Nanobody edits against a Neptuniibacter universal stress protein

The target is a universal stress protein from Neptuniibacter, with this sequence: MFKKVLVPIDLQDPAGAKRSLTTVAEYSSDDVELHLMSVLPGYQMPMVASYFPKEAVAKALSAMKQELKTLAGNILGDREFSVEVCEGKAHQAIVKHAGEIGADLIIIGAQKHGAVEKMMLGTVTAKVTERAKCSVLVLKS

The starting nanobody, numbered sequentially along its chain, is: QVQLVESGGGLVQVGGSLRLSCVVSGSSFRLYDIGWYRQAPGKRREMVADITYNGNTDYAGSVKGRFTISRDNAKKTSYLQMNNVKPEDTGVYYCRLDRAKDYWGQGTQVTVSS

Modelled complex:
């Protein structure tokens, strides 16, 4: 029985986020610790990243945290959950955070865009499945 | 019905110490960041200290080195240890539970006298 579940949420795909959160809410008991995370996307280091103020990154992470809290709160109601936001490569951040919290399950969507992409595992999902030290549940909508 | 109750405030002399407590009910507590804020008369509420659900701390520059935030998840309680207090530490101290929306306590008064 899984006790600690990590659910990475892509804030650029609110419909996918809603499906994942609704699924987790419907099929996990309240005894399961629910941990949500989002990653500032793979665009975190464009070629001109050295011109990007460090304060702007901190502001973006703070805004992402608030957005995740609001989205999840609207869907999950009184269900309790933690929130974490990270900058970096999504699969690396997900695997690292899963280890830090001692997650025994990662629940992740198969693809974040389009009907064609929903039929295939995305790069993030594939890499998380390959590298995670715990079980991974891939949600196919 | 999440409730936060601060206690431990009162009168303290400059250079003295005081320990505030925030007891949280109606919540798992261990899943959430908790923080202490203060408000002096006529001023905006300001962050004093924050502790994340996994134990990382952050402090306002004006209190760093003098105040220590901690949490006891078994007791659903956060503590703010205030050492070497100064007159500018006077104000109402609030705890905040960082859930989907913010929950606040009603506050406890700290008055630093010379």
């Amino acid at each position: 029985m899984f006790k600690k579940v990590l659910v990475p949420i892509d804030l650029q795909d609110p419909a996918g986020a809603k499906r994942s959160l609704t699924t987790v809410a419907e099929y996990s008991s309240d005894d399961v610790e629910l941990h949500l995370m989002s990653v500032l996307p793979g665009y975190q280091m464009p070629m001109v990243a050295s011109y990007f103020p460090k304060e702007a990154v901190a502001k973006a992470l703070s805004a992402m945290k608030q957005e995740l809290k609001t989205l999840a709160g609207n869907i999950l109601g009184d269900r309790e959950f933690s929130v974490e936001v990270c900058e970096g490569k999504a699969h690396q951040a997900i695997v690292k955070h899963a280890g830090e919290i001692g997650a025994d399950l990662i629940i992740i969507g198969a693809q974040k865009h389009g009907a064609v992409e929903k039929m295939m595992l995305g790069t993030v999902t594939a890499k998380v499945t390959e590298r995670a030290k715990c079980s991974v549940l891939v949600l196919k909508s | 019905q999440v409730q936060l109750v601060e206690s431990g405030g009162g009168l303290v002399q400059v250079g003295g110490s005081l320990r505030l407590s925030c007891v949280v009910s109606g919540s798992s507590f261990r899943l959430y960041d908790i923080g202490w804020y203060r408000q002096a008369p006529g001023k905006r509420r300001e962050m004093v200290a924050d502790i994340t659900y996994n134990g990382n701390t952050d402090y306002a520059g004006s209190v760093k080195g003098r105040f220590t935030i901690s949490r006891d998840n078994a007791k659903k309680t956060s503590y703010l240890q205030m050492n070497n207090v100064k007159p500018e530490d006077t104000g109402v101290y609030y705890c905040r539970l960082d859930r989907a929306k913010d929950y606040w306590g009603q506050g406890t008064q700290v008055t630093v006298s010379s």

All structures and binding effects here are model predictions, so experiments might show something different.

The first step is Asn54Arg in the binder's CDR2, and the variant's predicted grip on the target is far tighter than before. Asn54 has no lasting contact, whereas Arg54 forms salt bridges with target Glu84 and Glu100 and lies against His97 and Glu100. The long, positive side chain probably reaches an acidic patch that the short, neutral asparagine cannot use. This variant becomes the working design.

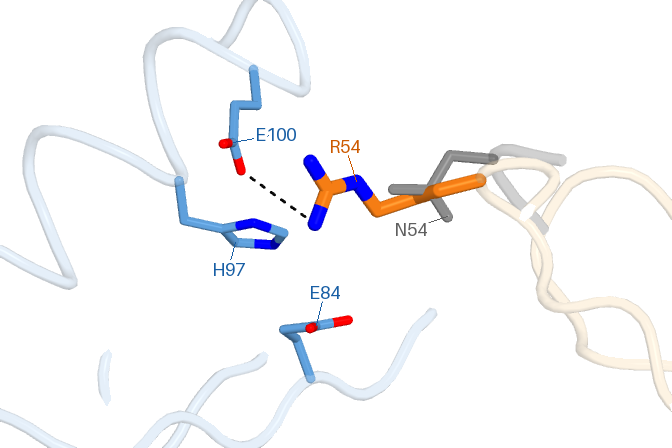
Asn54Arg beside target Glu84, His97 and Glu100, with the old side chain gray, the new one orange and target residues blue. Dashes in these pictures mark polar contacts in a single prediction; the text follows the consensus of the predictions, so the two can differ.

Variant Leu31Tyr, in CDR1, is predicted to be strongly affinity-lowering. Leu31 nestles among target Glu33, Glu80, Phe81 and Ser82, and with tyrosine in its place the binder cannot be positioned reliably. The site may be too snug for a large, rigid ring, although there are no dependable new contacts to confirm that. Leu31 stays.

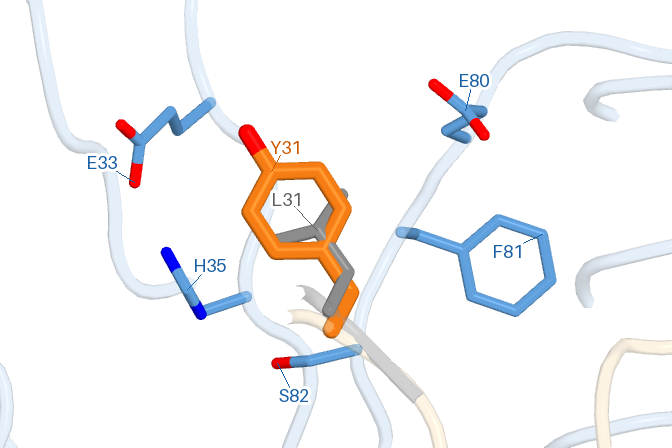
Leu31Tyr among target Glu33, His35, Glu80, Phe81 and Ser82.

Asp33Tyr, also in CDR1, greatly impairs modelled binding. The binder's Asp33 pairs with Lys65 on a target helix, and the tyrosine variant yields no trustworthy complex. A neutral ring cannot replace that salt bridge, so lost charge is a plausible cause, as is added bulk. The edit is dropped.

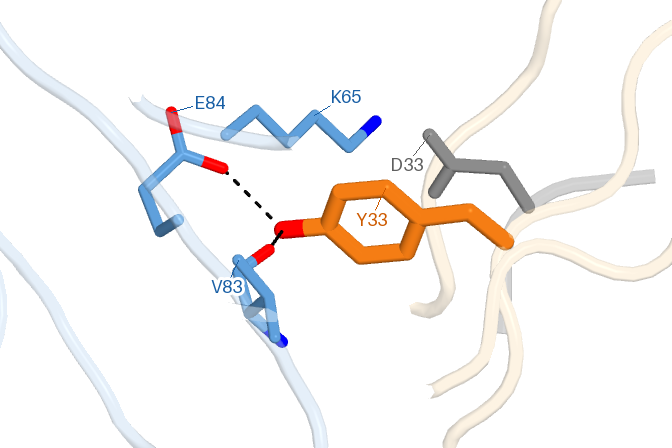
Asp33Tyr with target Lys65, Val83 and Glu84.

Judged against the working design, Ser27Ile in CDR1 gives much weaker predicted binding. The serine hydrogen-bonds to Glu80 in a target loop, which isoleucine only grazes. Elsewhere, binder Leu31 loses touch with target Ser82, Tyr32 loses its hydrogen bond to Glu80, and Asp98 loses its salt bridge to Lys65. New hydrogen bonds from binder Arg99 to the target backbone at Gly77 and Arg79 do not compensate. The small hydroxyl seems to help seat the wider interface, and Ser27 is kept.

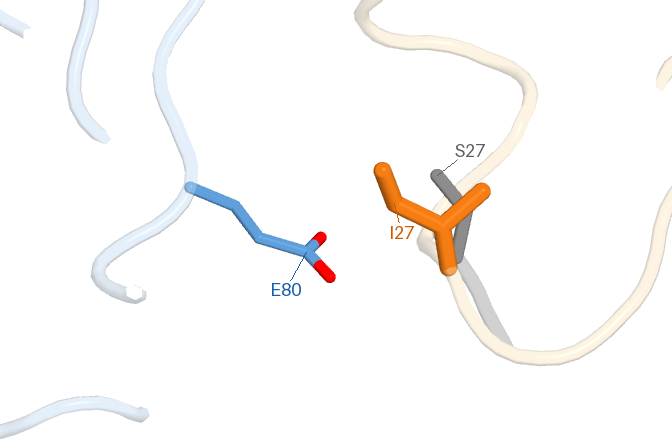
Ser27Ile next to target Glu80.

For computed binding, Ala100Asp in CDR3 is of little consequence. Ala100 brushes target Lys69 and Gly73, and aspartate makes only marginal contact with Lys69, forming no salt bridge. The close approach of binder Arg96 to the similarly charged Lys69 disappears, with no evident net benefit. Merely placing an acid near a lysine appears insufficient, and the working design is unchanged.

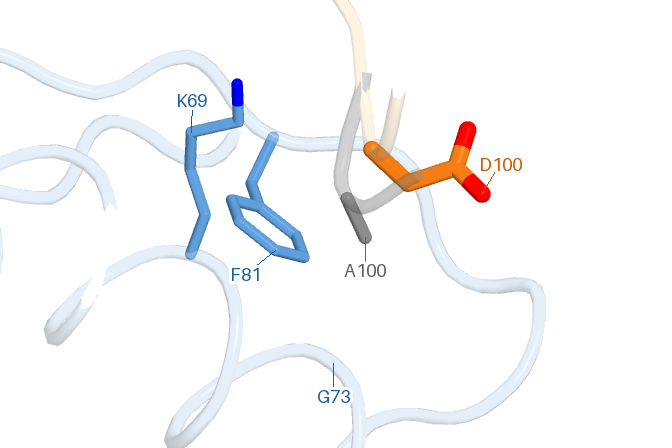
Ala100Asp near target Lys69, Gly73 and Phe81.

When introduced into CDR1, Ser28Asn has essentially no effect on predicted binding. Ser28 hydrogen-bonds to target Glu80 through both its side chain and its backbone, while asparagine keeps only the backbone bond. This suggests that the hydroxyl here is dispensable. The edit is not carried forward.

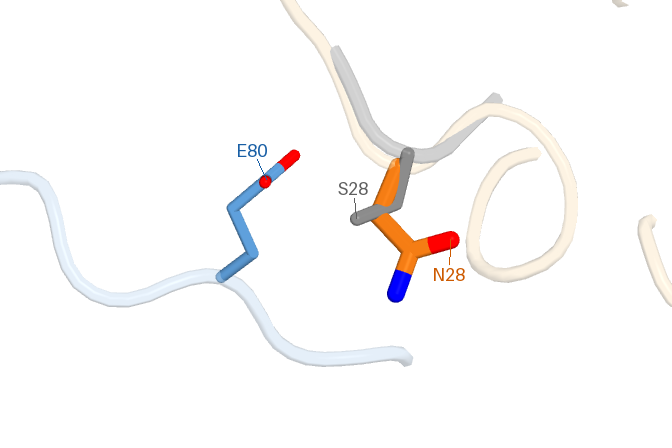
Ser28Asn next to target Glu80.

The next step combines Tyr53Trp and Arg54Asp in CDR2, and the modelled grip is far looser than before. Tyr53 rests on target Ser82 and hydrogen-bonds to His97, whereas tryptophan lies against His35, Ser82 and Ile101. Asp54 finds no stable partner, giving up arginine's packing and its salt bridges to target Glu84 and Glu100. In CDR1, Ser28 gains packing against target Glu80, but hydrogen bonds to that residue from Ser27, Tyr32 and the Ser28 backbone are lost. An acid facing an acidic patch is a likely liability, though this step cannot separate the edits. The pair is discarded.

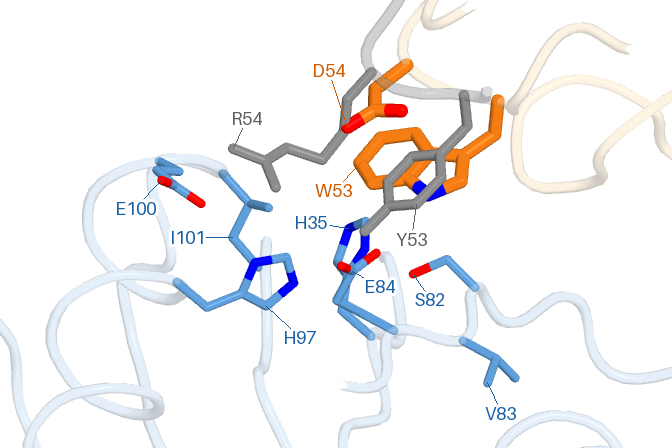
Tyr53Trp and Arg54Asp with target His35, Ser82, Glu84, His97, Glu100 and Ile101.

The variant with Tyr53Ser in CDR2 and Arg96Tyr in CDR3 is computed to be strongly affinity-lowering. Serine gives up the ring's contacts with target Ser82 and His97. Tyr96 removes the positive charge near target Lys69, but neither new residue engages the target consistently. Binder Tyr32 also loses its hydrogen bond to Glu80, Arg54 its packing against Glu100, and Asp98 its salt bridge to Lys65. Any relief of repulsion is apparently outweighed, and either edit could be responsible. Neither is kept.

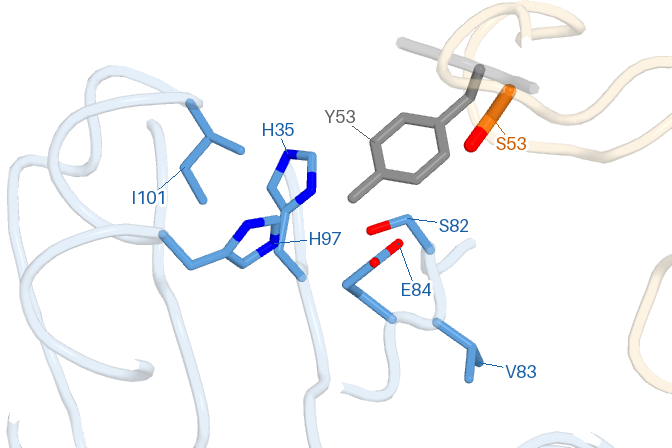
Tyr53Ser with target His35, Ser82, Glu84, His97 and Ile101.

Ala100Val, in CDR3, improves predicted binding. Where alanine only skims target Lys69 and Gly73, valine settles against Gly73 and Phe81, and binder Tyr53 gains a hydrogen bond to target Glu84. A glycine leaves room on a helix surface, and valine's branched, nonpolar side chain probably fills that room beside the phenylalanine better than alanine or aspartate does. Val100 joins the working design.

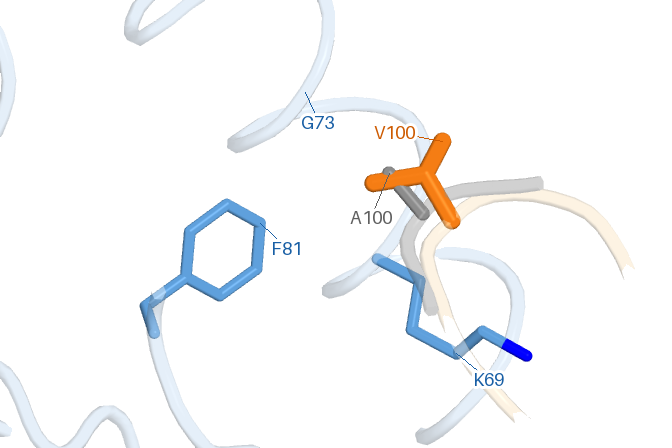
Ala100Val near target Lys69, Gly73 and Phe81.

Compared with this new working design, Val100Arg gives diminished binding in the model. Arginine still contacts target Gly73 and Phe81 and adds hydrogen bonds to the backbone of Gly77 and Arg79, so the contacts alone do not explain the decline. Restraining a flexible, charged side chain and stripping water from it may cost more than those bonds return. Val100 stays.

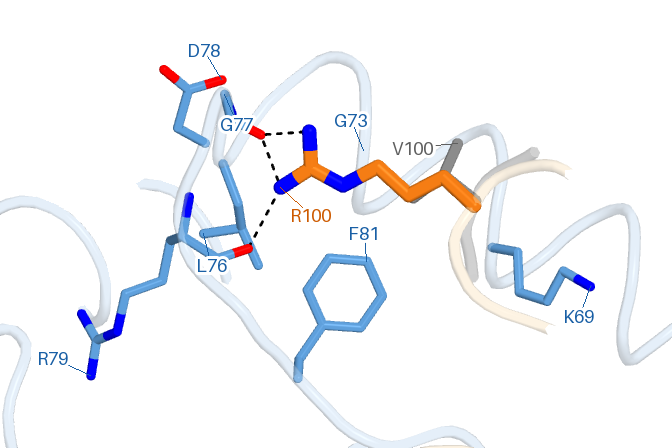
Val100Arg with target Lys69, Gly73, Gly77, Arg79 and Phe81.

For predicted binding, the CDR1 edits Arg30Lys and Tyr32Phe are together about neutral. Lysine preserves the salt bridge to target Glu33 and also leans against that residue. Phenylalanine stays against target Glu80 but lacks tyrosine's hydrogen bonds to Glu80 and the Phe81 backbone. A positive charge and an aromatic ring may be all these positions need, although opposing effects could be cancelling. The working design keeps Arg30 and Tyr32.

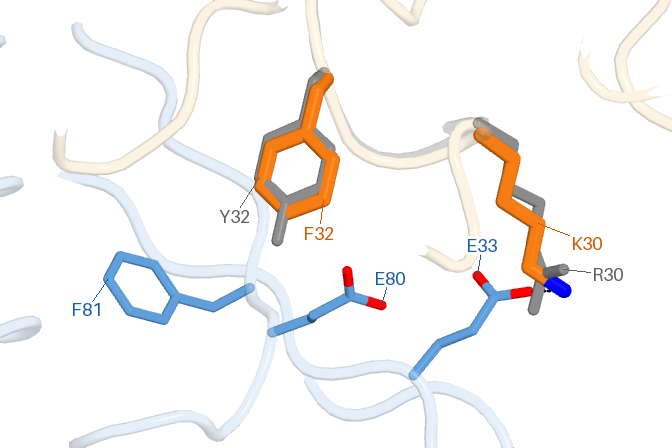
Arg30Lys and Tyr32Phe with target Glu33, Glu80 and Phe81.

When introduced into CDR3, Asp98His severely impairs computed binding. Asp98 forms salt bridges with target Lys65 and Lys69, and the histidine variant has no reliable placement on the target. Histidine is bulkier and mostly neutral, so it is presumably a poor partner for these lysines. The result echoes the loss of binder Asp33, which faces the same basic patch. Asp98 is retained.

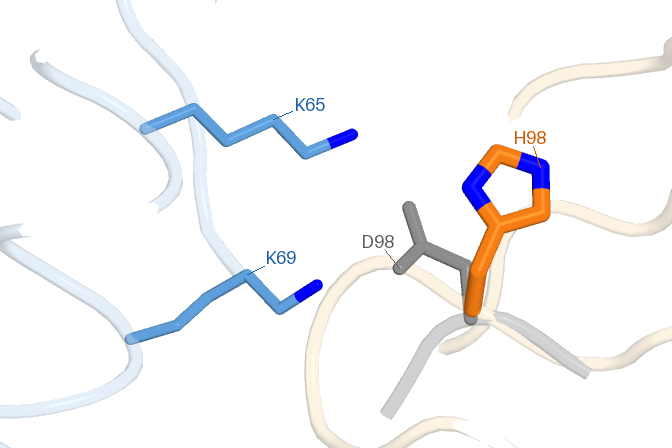
Asp98His, laid onto the earlier design's pose, with target Lys65 and Lys69.

With Ser28Lys in CDR1 and Tyr53Trp in CDR2, the predicted grip is tighter than before. Lys28 keeps the backbone hydrogen bond to target Glu80, trades serine's side-chain bond for packing there, and hydrogen-bonds to the backbone of target Asp30. Trp53 retains tyrosine's contact with target Ser82 and its hydrogen bond to Glu84. It loses the hydrogen bond to His97, but spreads across His35, His97 and Ile101 and bonds to the Val83 backbone.

Both edits add contacts, so neither can take sole credit. Tryptophan is evidently acceptable here with Arg54 beside it, which strengthens the suspicion that Asp54 causes the trouble in the earlier pairing. Both edits enter the working design.

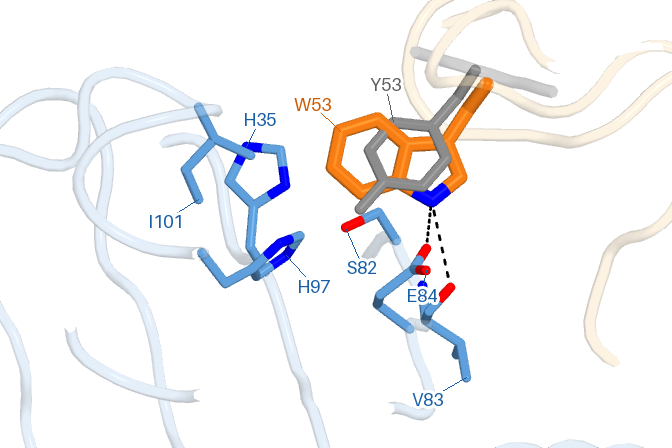
Tyr53Trp among target His35, Ser82, Val83, Glu84, His97 and Ile101.

Variant Leu31Ile, in CDR1, is modelled as affinity-lowering. Isoleucine touches the same target residues as leucine, namely Glu33, Glu80, Phe81 and Ser82, while binder Trp53 loses its hydrogen bond to Glu84. The local contacts offer no explanation, but branching closer to the backbone may alter the fit enough to be felt in CDR2. Leu31 stays.

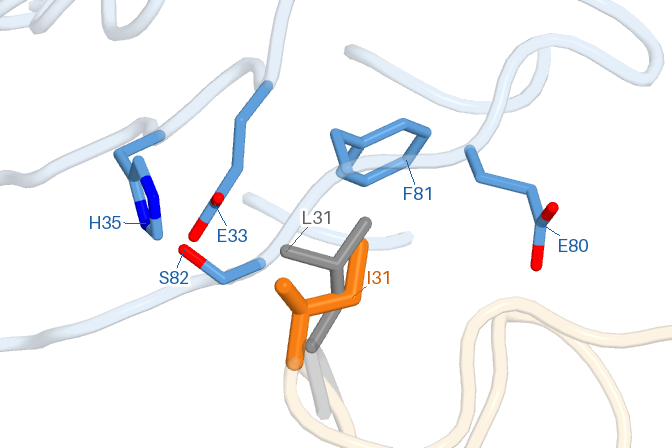
Leu31Ile among target Glu33, His35, Glu80, Phe81 and Ser82.

Trp53Tyr with Arg54Asn returns CDR2 to its starting sequence and impairs predicted binding. Tyrosine contacts target Ser82 and hydrogen-bonds to His97, but lacks tryptophan's broad packing and its bonds to Val83 and Glu84. Arg54, which in this working design lies against target His97 and forms a salt bridge with Glu100, gives way to an asparagine that hardly reaches the patch. The result fits a preference for a large ring beside a long, positive side chain, without showing each one's share. The reversal is dropped.

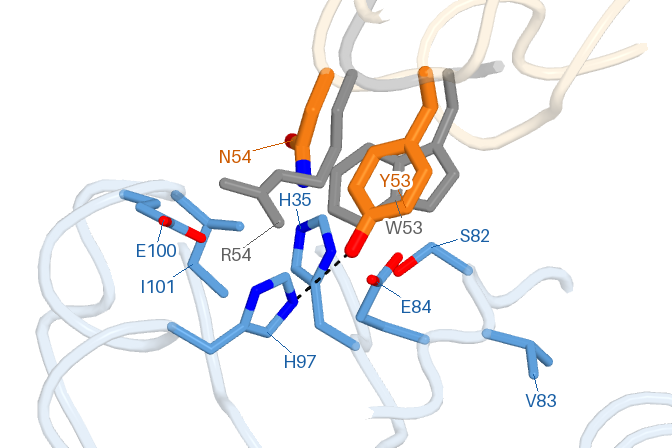
Trp53Tyr and Arg54Asn with target His35, Ser82, Val83, Glu84, His97, Glu100 and Ile101.

Judged against the working design, Leu31Ala gives far weaker computed binding. Alanine removes most of the side chain that sits against target Glu33, Glu80, Phe81 and Ser82, and no dependable bound arrangement emerges. Since larger, smaller and differently branched residues all fare worse, this site appears to select for leucine's shape as well as its size. Leu31 is kept.

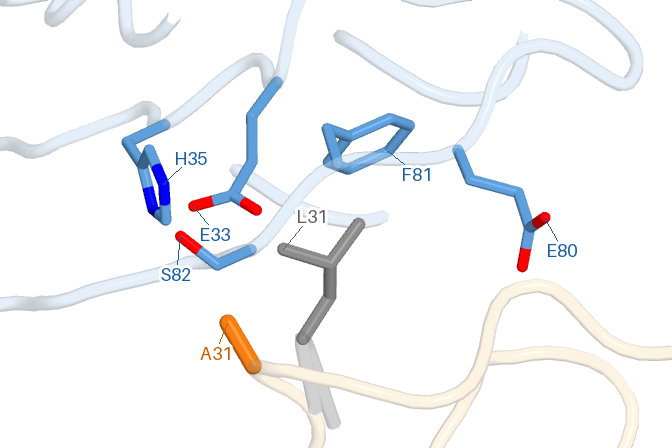
Leu31Ala, laid onto the earlier design's pose, with target Glu33, His35, Glu80, Phe81 and Ser82.

For predicted binding, Asp33Phe in CDR1 together with Arg99Lys in CDR3 is very harmful. In the working design, Asp33 pairs with target Lys65, while Arg99 lies along target Glu80, forms a salt bridge with it and hydrogen-bonds through its own backbone to Lys69. The variant's placement is too uncertain to read new contacts. Lysine conserves the charge and Asp33Tyr fares badly alone, so Asp33Phe is the likelier cause, but Arg99Lys is untested by itself. Neither edit is adopted.

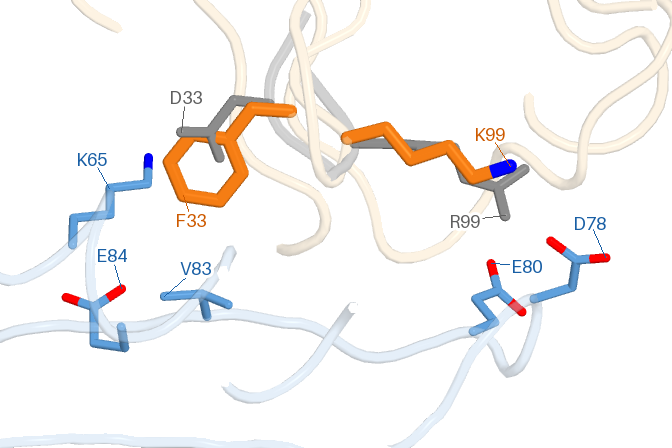
Asp33Phe and Arg99Lys with target Lys65, Asp78, Glu80, Val83 and Glu84.

The best design overall carries Ser28Lys, Tyr53Trp, Asn54Arg and Ala100Val. It is predicted to bind far better than the starting nanobody, and its interface is modelled with confidence.

Its sequence is: QVQLVESGGGLVQVGGSLRLSCVVSGSKFRLYDIGWYRQAPGKRREMVADITWRGNTDYAGSVKGRFTISRDNAKKTSYLQMNNVKPEDTGVYYCRLDRVKDYWGQGTQVTVSS

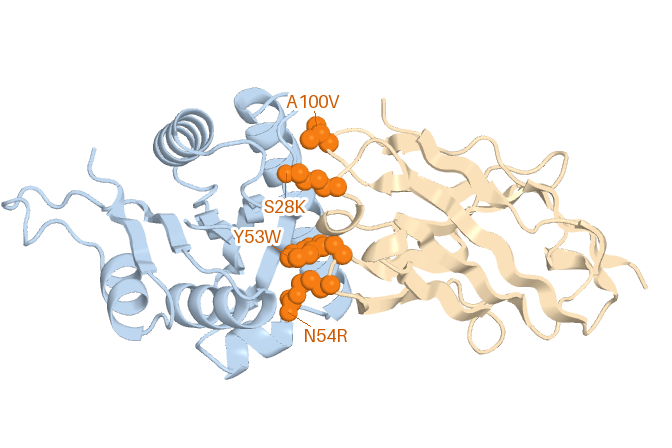
The whole final complex, with the target pale blue, the binder pale orange and the side chains that differ from the start as orange spheres.

The predictions favor a binder that matches the target's charge patch by patch. Target Lys65 and Lys69 call for acids, supplied by binder Asp33 and Asp98, and every variant that puts a ring in place of either is predicted to bind far worse. The acidic area around target Glu84 and Glu100 favors a long, positive side chain at binder position 54, where arginine gives the largest predicted gain of any single edit. Target Glu33 is met by a positive residue at binder position 30, which can apparently be arginine or lysine.

Around the target's Glu80 and Phe81 loop, the predictions favor a small hydrogen-bonding serine at binder position 27 and specifically leucine at 31. An aromatic ring at 32 and Arg99 complete the contacts with Glu80. Position 28 is more tolerant, probably because its backbone bond to Glu80 persists with serine, asparagine or lysine. Packing is favored from a compact, nonpolar valine at 100, against target Gly73 and Phe81, and from a broad aromatic at 53, although tryptophan's benefit is seen only together with Lys28.

The predictions argue against resizing or reshaping Leu31, placing a bulky nonpolar residue at 27, removing the acids at 33 and 98, or putting arginine at 100. An acid at 54 and a small residue at 53 also look unfavorable, on the weaker evidence of paired edits. Extra hydrogen bonds or the removal of a nearby like charge do not by themselves ensure better predicted binding, so the favored edits are those that suit the local shape and charge while leaving these anchors in place.